Interviewer: The surface this nanobody covers is a largely helical patch, hydrophobic in the middle and polar at the rim, on a TY-Chap central domain-containing protein from Myxococcia.

The target sequence is: MATQVSEVEQRVVEILKGAGYPFAQEEGRCRVERGSTAVFVSAHAWQDRYTIIELVCPVLNGVDLSEDLLKRLNELNEKLYFGKAYWRNREVWIAHNLLGDHLDSDELIASVGMMAVVADHLDDELKARFGGQRWREAQR

The starting nanobody is: QVQLVESGGGLVQAGGSLRLSCAASGSIDGIFAMGWYRQAPGKQRELVAAIFGKDLTNYADSVKGRFTLSRDNAKNTVYLQMNSLKPEDTAVYYCNVESIKEYWGQGTQVTVSS

Predicted structure:
């Protein structure tokens, strides 16, 4: 019951619809677009005991690592209520995890909304300072 | 219903200052960001400044160092302190509140004479 990924996926859809988020469903995830970014919401089993909801925002790609970028990401991580920002493989992401087994609708609603708003504002700032392409520009 | 009340616009000479205020009332949804956009005649509406999270801010390059956005969470109010105003700052300034949906103020005119 609590470890059924498909059941958690259905609950995610119901919560997003009920809150009024425009979204699209695609293979095993929901995509919530806002401006130049999107929040992807997916669920997967963890240790056969829990289901994890993973929220990810692809902020930039094609960005080289630099000390100034890492300093900015560190400052963001101090100040974000939801999510952690990181650089990996020339990309900048924001990610957040929720426990799906006991998901309250407000936890998902607030996390998706804040991450979308933050990512949409940050992709412009970070691109201007560090280069790269925003998610929408990379034609994902 | 969410209602946005803007104030503080007007006419000012170049080099002068203005302080815009926007209070959100009747808030039902969570507020994820608050800020200001502006639109000059014949131009697209553009971001001026936004505040979110624990005082994270995003400023347009054209206003950095001259404008300061601040927030009073107890009153759901943002303030835009505009210093060293230039004629190119002339525009209608719109308060923006981002929740699940976006909300916009009616706009307040800022006119900077040379």
């Amino acid at each position: 019951m609590a470890t059924q990924v498909s059941e958690v996926e259905q609950r995610v859809v119901e919560i997003l619809k009920g809150a009024g988020y425009p979204f699209a469903q695609e293979e095993g995830r929901c995509r919530v677009e806002r401006g130049s970014t999107a929040v992807f919401v997916s669920a997967h089993a963890w240790q056969d005991r829990y289901t994890i909801i993973e929220l990810v925002c692809p902020v930039l790609n094609g960005v080289d690592l630099s000390e100034d970028l890492l300093k900015r990401l560190n400052e963001l991580n101090e100040k974000l209520y939801f999510g952690k920002a990181y650089w990996r493989n020339r990309e900048v992401w924001i990610a957040h995890n929720l426990l799906g087994d006991h998901l309250d609708s407000d936890e998902l609603i607030a996390s998706v909304g804040m991450m979308a708003v933050v990512a949409d504002h940050l992709d412009d700032e970070l691109k201007a300072r560090f280069g790269g392409q925003r998610w929408r520009e990379a034609q994902r | 219903q969410v209602q946005l009340v803007e104030s503080g616009g007007g006419l000012v000479q170049a080099g002068g200052s203005l302080r815009l205020s926007c209070a959100a009332s009747g808030s039902i949804d969570g507020i994820f960001a608050m800020g200001w956009y502006r639109q000059a005649p014949g131009k697209q509406r553009e971001l001026v400044a936004a505040i979110f999270g624990k005082d994270l801010t995003n400023y347009a390059d054209s206003v950095k160092g001259r404008f300061t956005l601040s927030r009073d969470n107890a009153k759901n109010t943002v303030y835009l302190q505009m210093n060293s105003l230039k004629p190119e700052d002339t525009a209608v300034y719109y308060c923006n509140v981002e929740s699940i949906k976006e909300y916009w103020g009616q706009g307040t005119q800022v006119t900077v004479s040379s």

Numbering runs sequentially along each chain, without an antibody scheme. What lies behind the outcomes?

Designer: All structures and outcomes are computed, and none has been confirmed by experiment.

Interviewer: In the binder's CDR2, Asn58 hydrogen-bonds to the backbone of target His121. What does N58D do?

Designer: It is predicted to be helpful and is kept. Asp58 both hydrogen-bonds to and rests against His121, and binder Phe52 gains target Leu122. A carboxylate probably suits the histidine better.

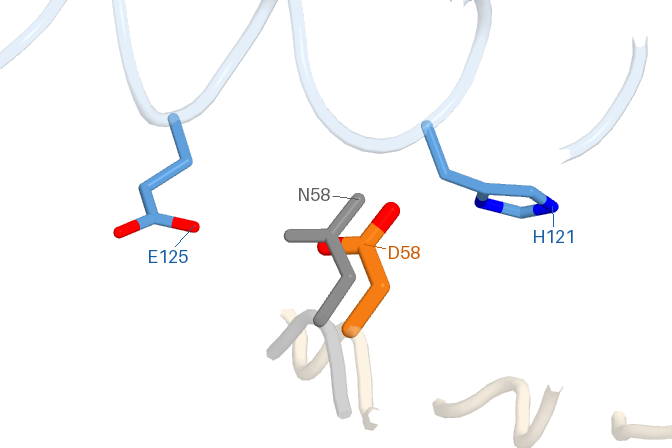
N58D beside target His121 and Glu125, with the old side chain gray, the new one orange and target residues blue. These views use one predicted model apiece and draw its polar contacts as dashes; some don't hold up in repeat predictions, and the text doesn't count them.

Interviewer: In CDR1, Phe32 lies on target Ala110, Gly113, Met114 and Val117. What about F32Y?

Designer: It is predicted to be harmless, but is not adopted. Tyrosine covers the same residues, so its hydroxyl seems to add little.

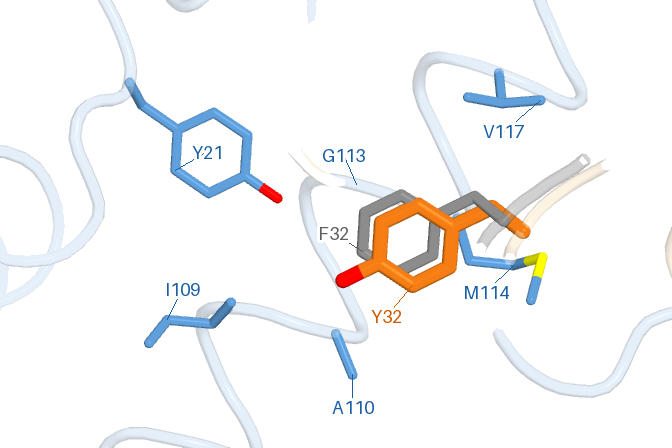
F32Y with target Ala110, Gly113, Met114 and Val117.

Interviewer: And D58G, removing the side chain that meets target His121?

Designer: Computed binding goes down. Glycine makes no lasting contact, which suggests that the aspartate's interaction matters.

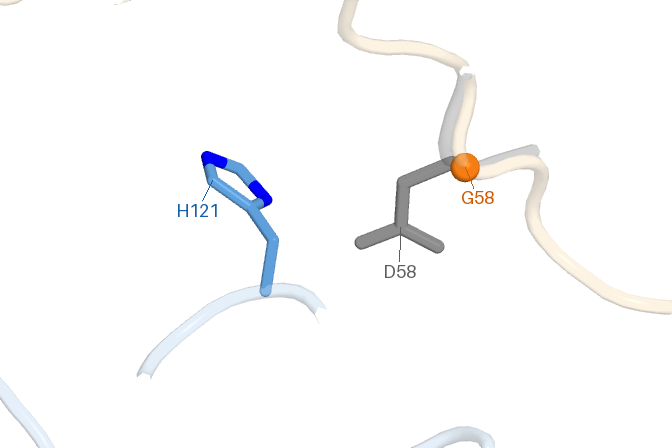
D58G with target His121.

Interviewer: Phe52 in CDR2 touches target Val118, His121 and Leu122. How does F52T fare?

Designer: Computed binding is about level, and Phe52 stays. Threonine keeps only Val118, so the ring's other contacts appear dispensable.

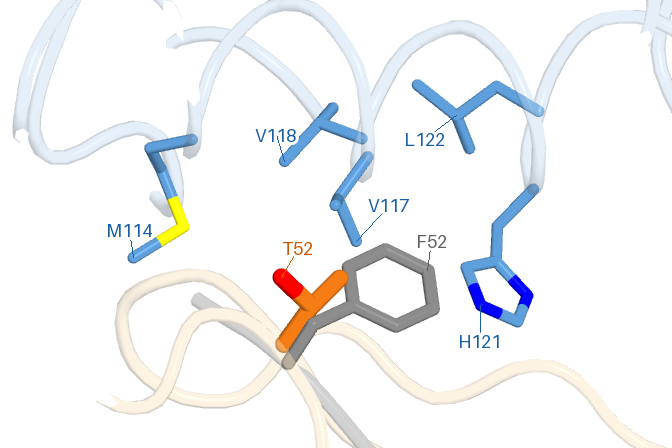
F52T with target Val118, His121 and Leu122.

Interviewer: Lys54 in CDR2 leans on target Lys79 and Tyr81, sharing a backbone hydrogen bond with the former. What happens with K54T?

Designer: The substitution is predicted to be harmful. Threonine loses Lys79 and only grazes Tyr81. Its short, branched side chain may hold the loop poorly for backbone pairing.

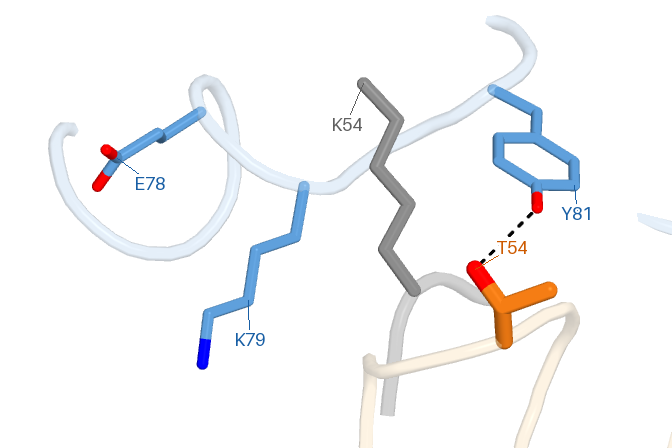
K54T with target Glu78, Lys79 and Tyr81.

Interviewer: Asp29 in CDR1 has no stable contact, while Ile100 in CDR3 touches target Ala19, Tyr21 and Ile109. What of D29N+I100V?

Designer: Computed binding goes up, making this mutant the best design so far. Val100 sits on target Ala19, Gly20 and Tyr21, and binder Lys54 gains a hydrogen bond to the backbone of target Glu78. Asn29 stays unengaged, so valine may fit better, but neither substitution is tested alone.

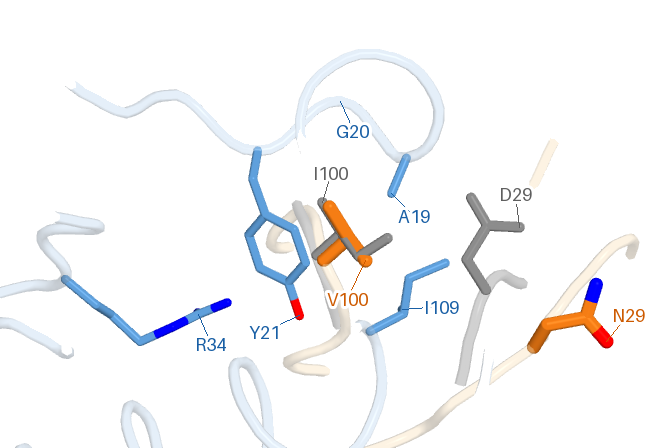
D29N+I100V with target Ala19, Gly20, Tyr21 and Ile109.

Interviewer: Leu56 in CDR2 rests against target Lys79. What does L56A bring?

Designer: Computed binding drops. Alanine hardly reaches Lys79, so leucine's length probably supplies useful packing.

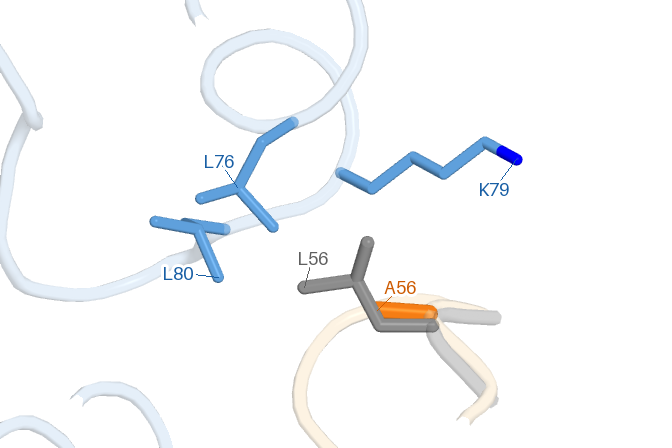
L56A with target Leu76, Lys79 and Leu80.

Interviewer: Binder Phe52 now contacts target Val117, Val118, His121 and Leu122. And F52Y?

Designer: This is predicted to be harmful. Tyrosine keeps only Val118 and His121, and binder Asp58 loses its packing against His121. Since threonine is tolerated, the trouble may be accommodating a hydroxyl at the ring's tip.

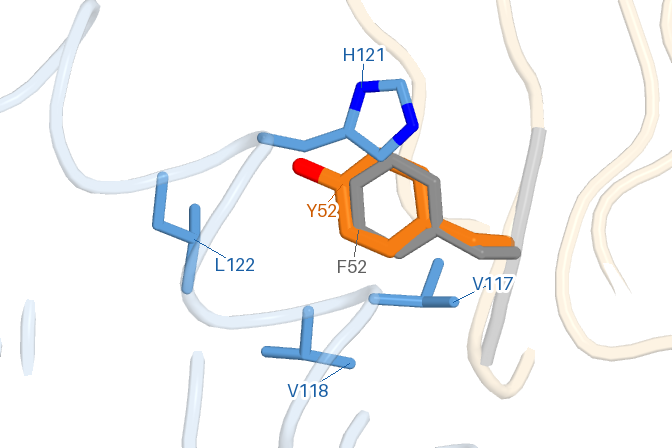
F52Y with target Val117, Val118, His121 and Leu122.

Interviewer: Binder Phe32 covers the target helix from Ile109 to Val117, and Ala50 in CDR2 brushes target His121. How about F32Q+A50P?

Designer: Computed binding falls sharply. Gln32 hydrogen-bonds to the backbone of target Met114 but gives up Ile109 and Ala110. Pro50 presses on His121, while binder Asp58 loses its hold there. Lost aromatic cover, a disturbed CDR2 or both could be responsible.

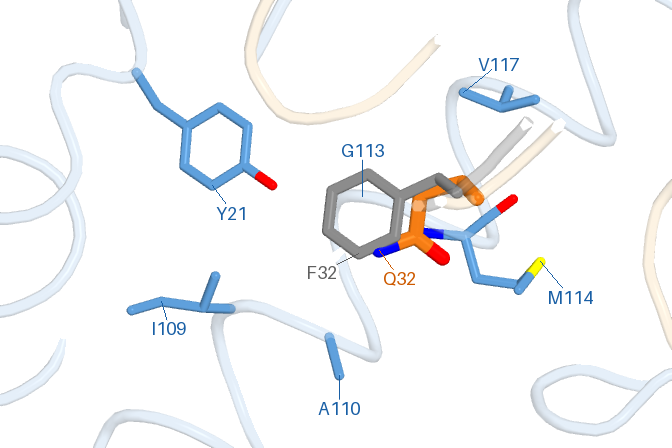
F32Q with target Ile109, Ala110, Gly113, Met114 and Val117.

Interviewer: What about V100Y, where the binder's valine meets target Ala19, Gly20 and Tyr21?

Designer: It is predicted to be harmful. Tyrosine keeps Tyr21 and reaches target Ile109, but leaves Ala19 and Gly20. The ring may be too bulky for this corner.

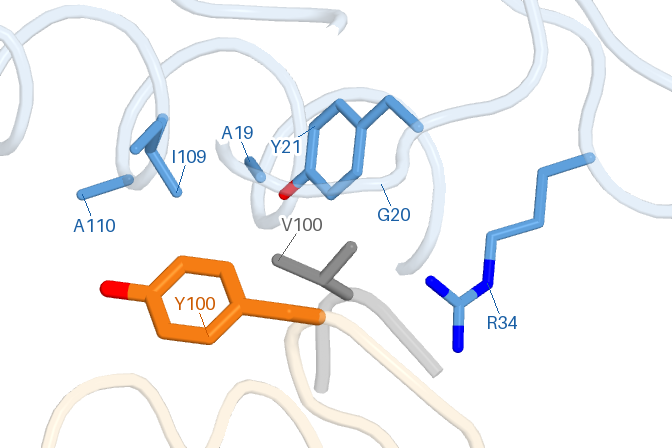
V100Y with target Ala19, Gly20, Tyr21 and Ile109.

Interviewer: Glu98 in CDR3 forms a salt bridge with target Arg34, touches Val117, hydrogen-bonds to His121 and lies near the similarly charged Asp120. What does E98D do?

Designer: Computed binding goes down. The salt bridge and Val117 contact survive, but the His121 bond disappears. Aspartate is probably too short to serve both polar partners.

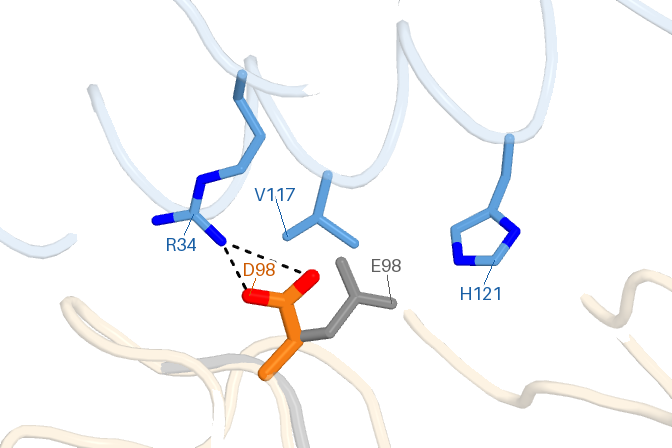
E98D with target Arg34, Val117 and His121.

Interviewer: Gly53 in CDR2 only skims target Lys79, Tyr81 and Met114. What happens with G53L?

Designer: The substitution is predicted to be harmful. Leucine contacts target Leu80, Tyr81, Met114 and Val118, but binder Lys54 loses its hydrogen bonds to target Glu78 and Lys79. The added bulk seems to displace the neighbouring backbone.

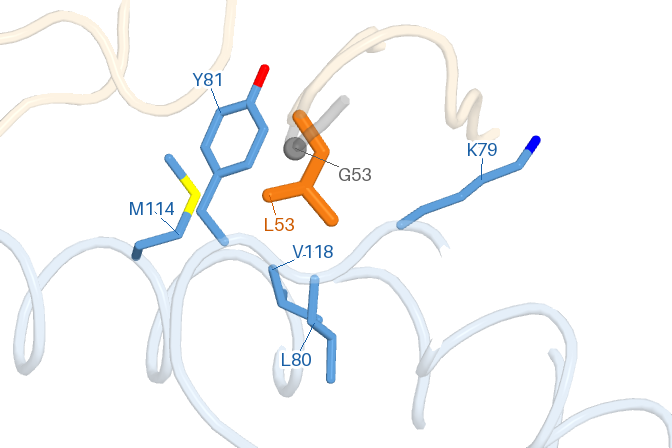
G53L with target Lys79, Leu80, Tyr81, Met114 and Val118.

Interviewer: Binder Phe32 spans target Ile109 to Val117, and the backbone of Ser99 in CDR3 hydrogen-bonds to target Arg34. How does F32W+S99P fare?

Designer: Computed binding goes down steeply. Tryptophan keeps most of the helix contacts but loses Ile109, and proline loses the Arg34 bond. Proline's rigid backbone is a plausible cause, though the larger ring may contribute.

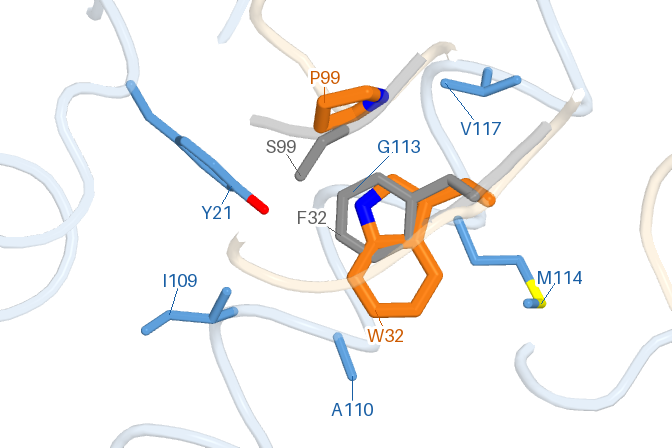
F32W+S99P with target Ile109, Ala110, Gly113, Met114 and Val117.

Interviewer: And A50W+D58T, where the binder's alanine brushes target His121 and its aspartate hydrogen-bonds to it?

Designer: The pair is predicted to be very harmful. Trp50 lies against target Val117 and His121, Thr58 has no lasting contact, and binder Phe52 loses target His121 and Leu122. Crowding and the missing carboxylate may both matter.

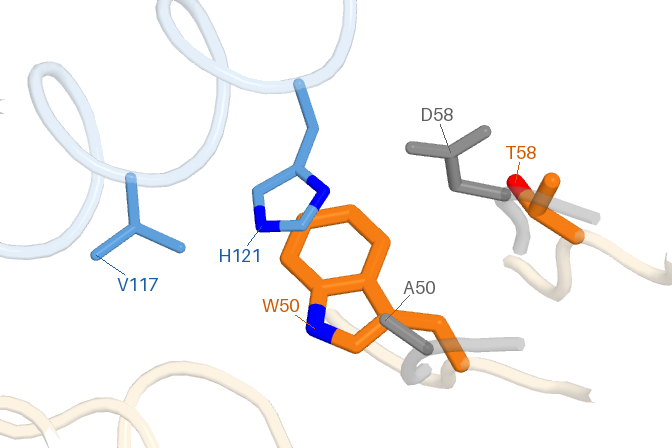
A50W+D58T with target Val117 and His121.

Interviewer: Binder Asp58 and Ser99 hydrogen-bond to target His121 and Arg34, respectively. What of D58L+S99G?

Designer: Computed binding declines. Gly99 preserves the backbone bond, while Leu58 touches target His121 and Leu122 without hydrogen bonding. That lost bond is a likely reason, but glycine's flexibility cannot be excluded.

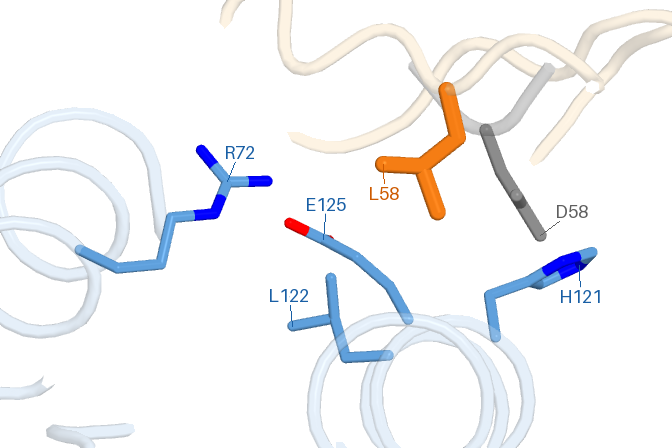
D58L with target Arg72, His121, Leu122 and Glu125.

Interviewer: Gly30 in CDR1 makes no regular contact with the target. What does G30F do?

Designer: It is predicted to be helpful, and this mutant becomes the best design so far. Phe30 lies on target Asp106, Ile109 and Ala110, probably extending the cover that binder Phe32 gives this helix. The gain comes despite binder Lys54 losing its bond to target Glu78.

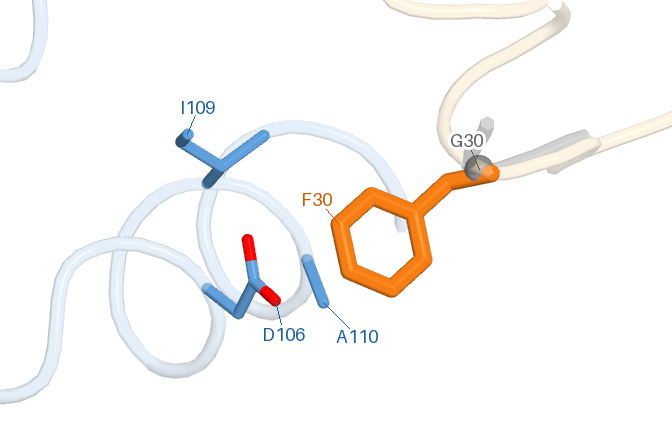
G30F with target Asp106, Ile109 and Ala110.

Interviewer: Binder Val100 now touches only target Tyr21. How about V100F?

Designer: Computed binding goes down. Phenylalanine keeps Tyr21 and adds target Ile109, so the contacts alone do not explain it. As with tyrosine, a ring may fit poorly here.

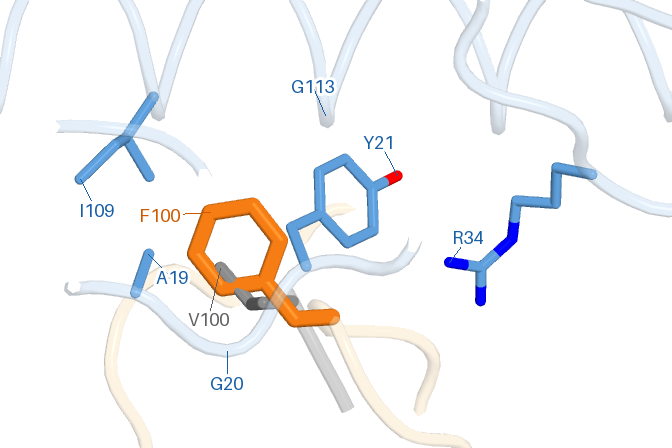
V100F with target Ala19, Gly20, Tyr21 and Ile109.

Interviewer: Which design comes out best overall?

Designer: The one carrying D29N+G30F+N58D+I100V. Its predicted binding is far better than the starting nanobody's, and its interface is modelled with confidence.

Its sequence is: QVQLVESGGGLVQAGGSLRLSCAASGSINFIFAMGWYRQAPGKQRELVAAIFGKDLTDYADSVKGRFTLSRDNAKNTVYLQMNSLKPEDTAVYYCNVESVKEYWGQGTQVTVSS

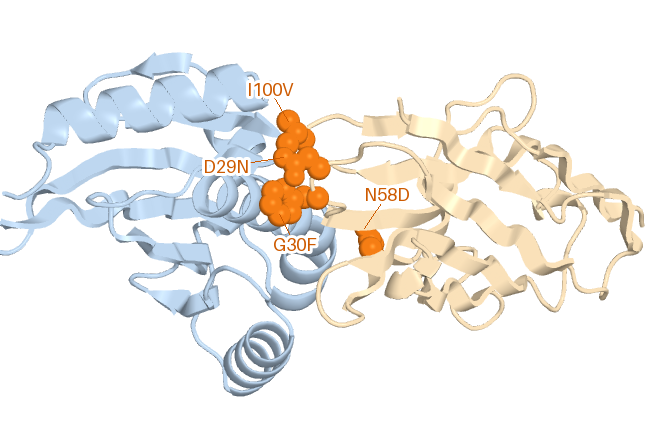
The whole final complex, with the target pale blue, the binder pale orange and side chains that differ from the start as orange spheres.

Interviewer: So what does this target want from a binder?

Designer: The predictions favor aromatic rings at binder positions 30 and 32, along the target helix from Asp106 to Val117. They favor two acids around target His121: Asp58, and Glu98, which is long enough to reach target Arg34 as well. They also favor preserving binder Ser99's backbone bond to that arginine, keeping binder Lys54 and Leu56 against target Lys79, and placing a compact valine at 100 beside target Tyr21. Position 52 accepts phenylalanine or threonine.

They disfavor tyrosine at 52, leucine at 53, rings at 100 and shortening the side chains at 54, 56, 58 or 98. Proline or tryptophan at 50, proline at 99, and glutamine or tryptophan at 32 also call for caution, though each appears only alongside another substitution.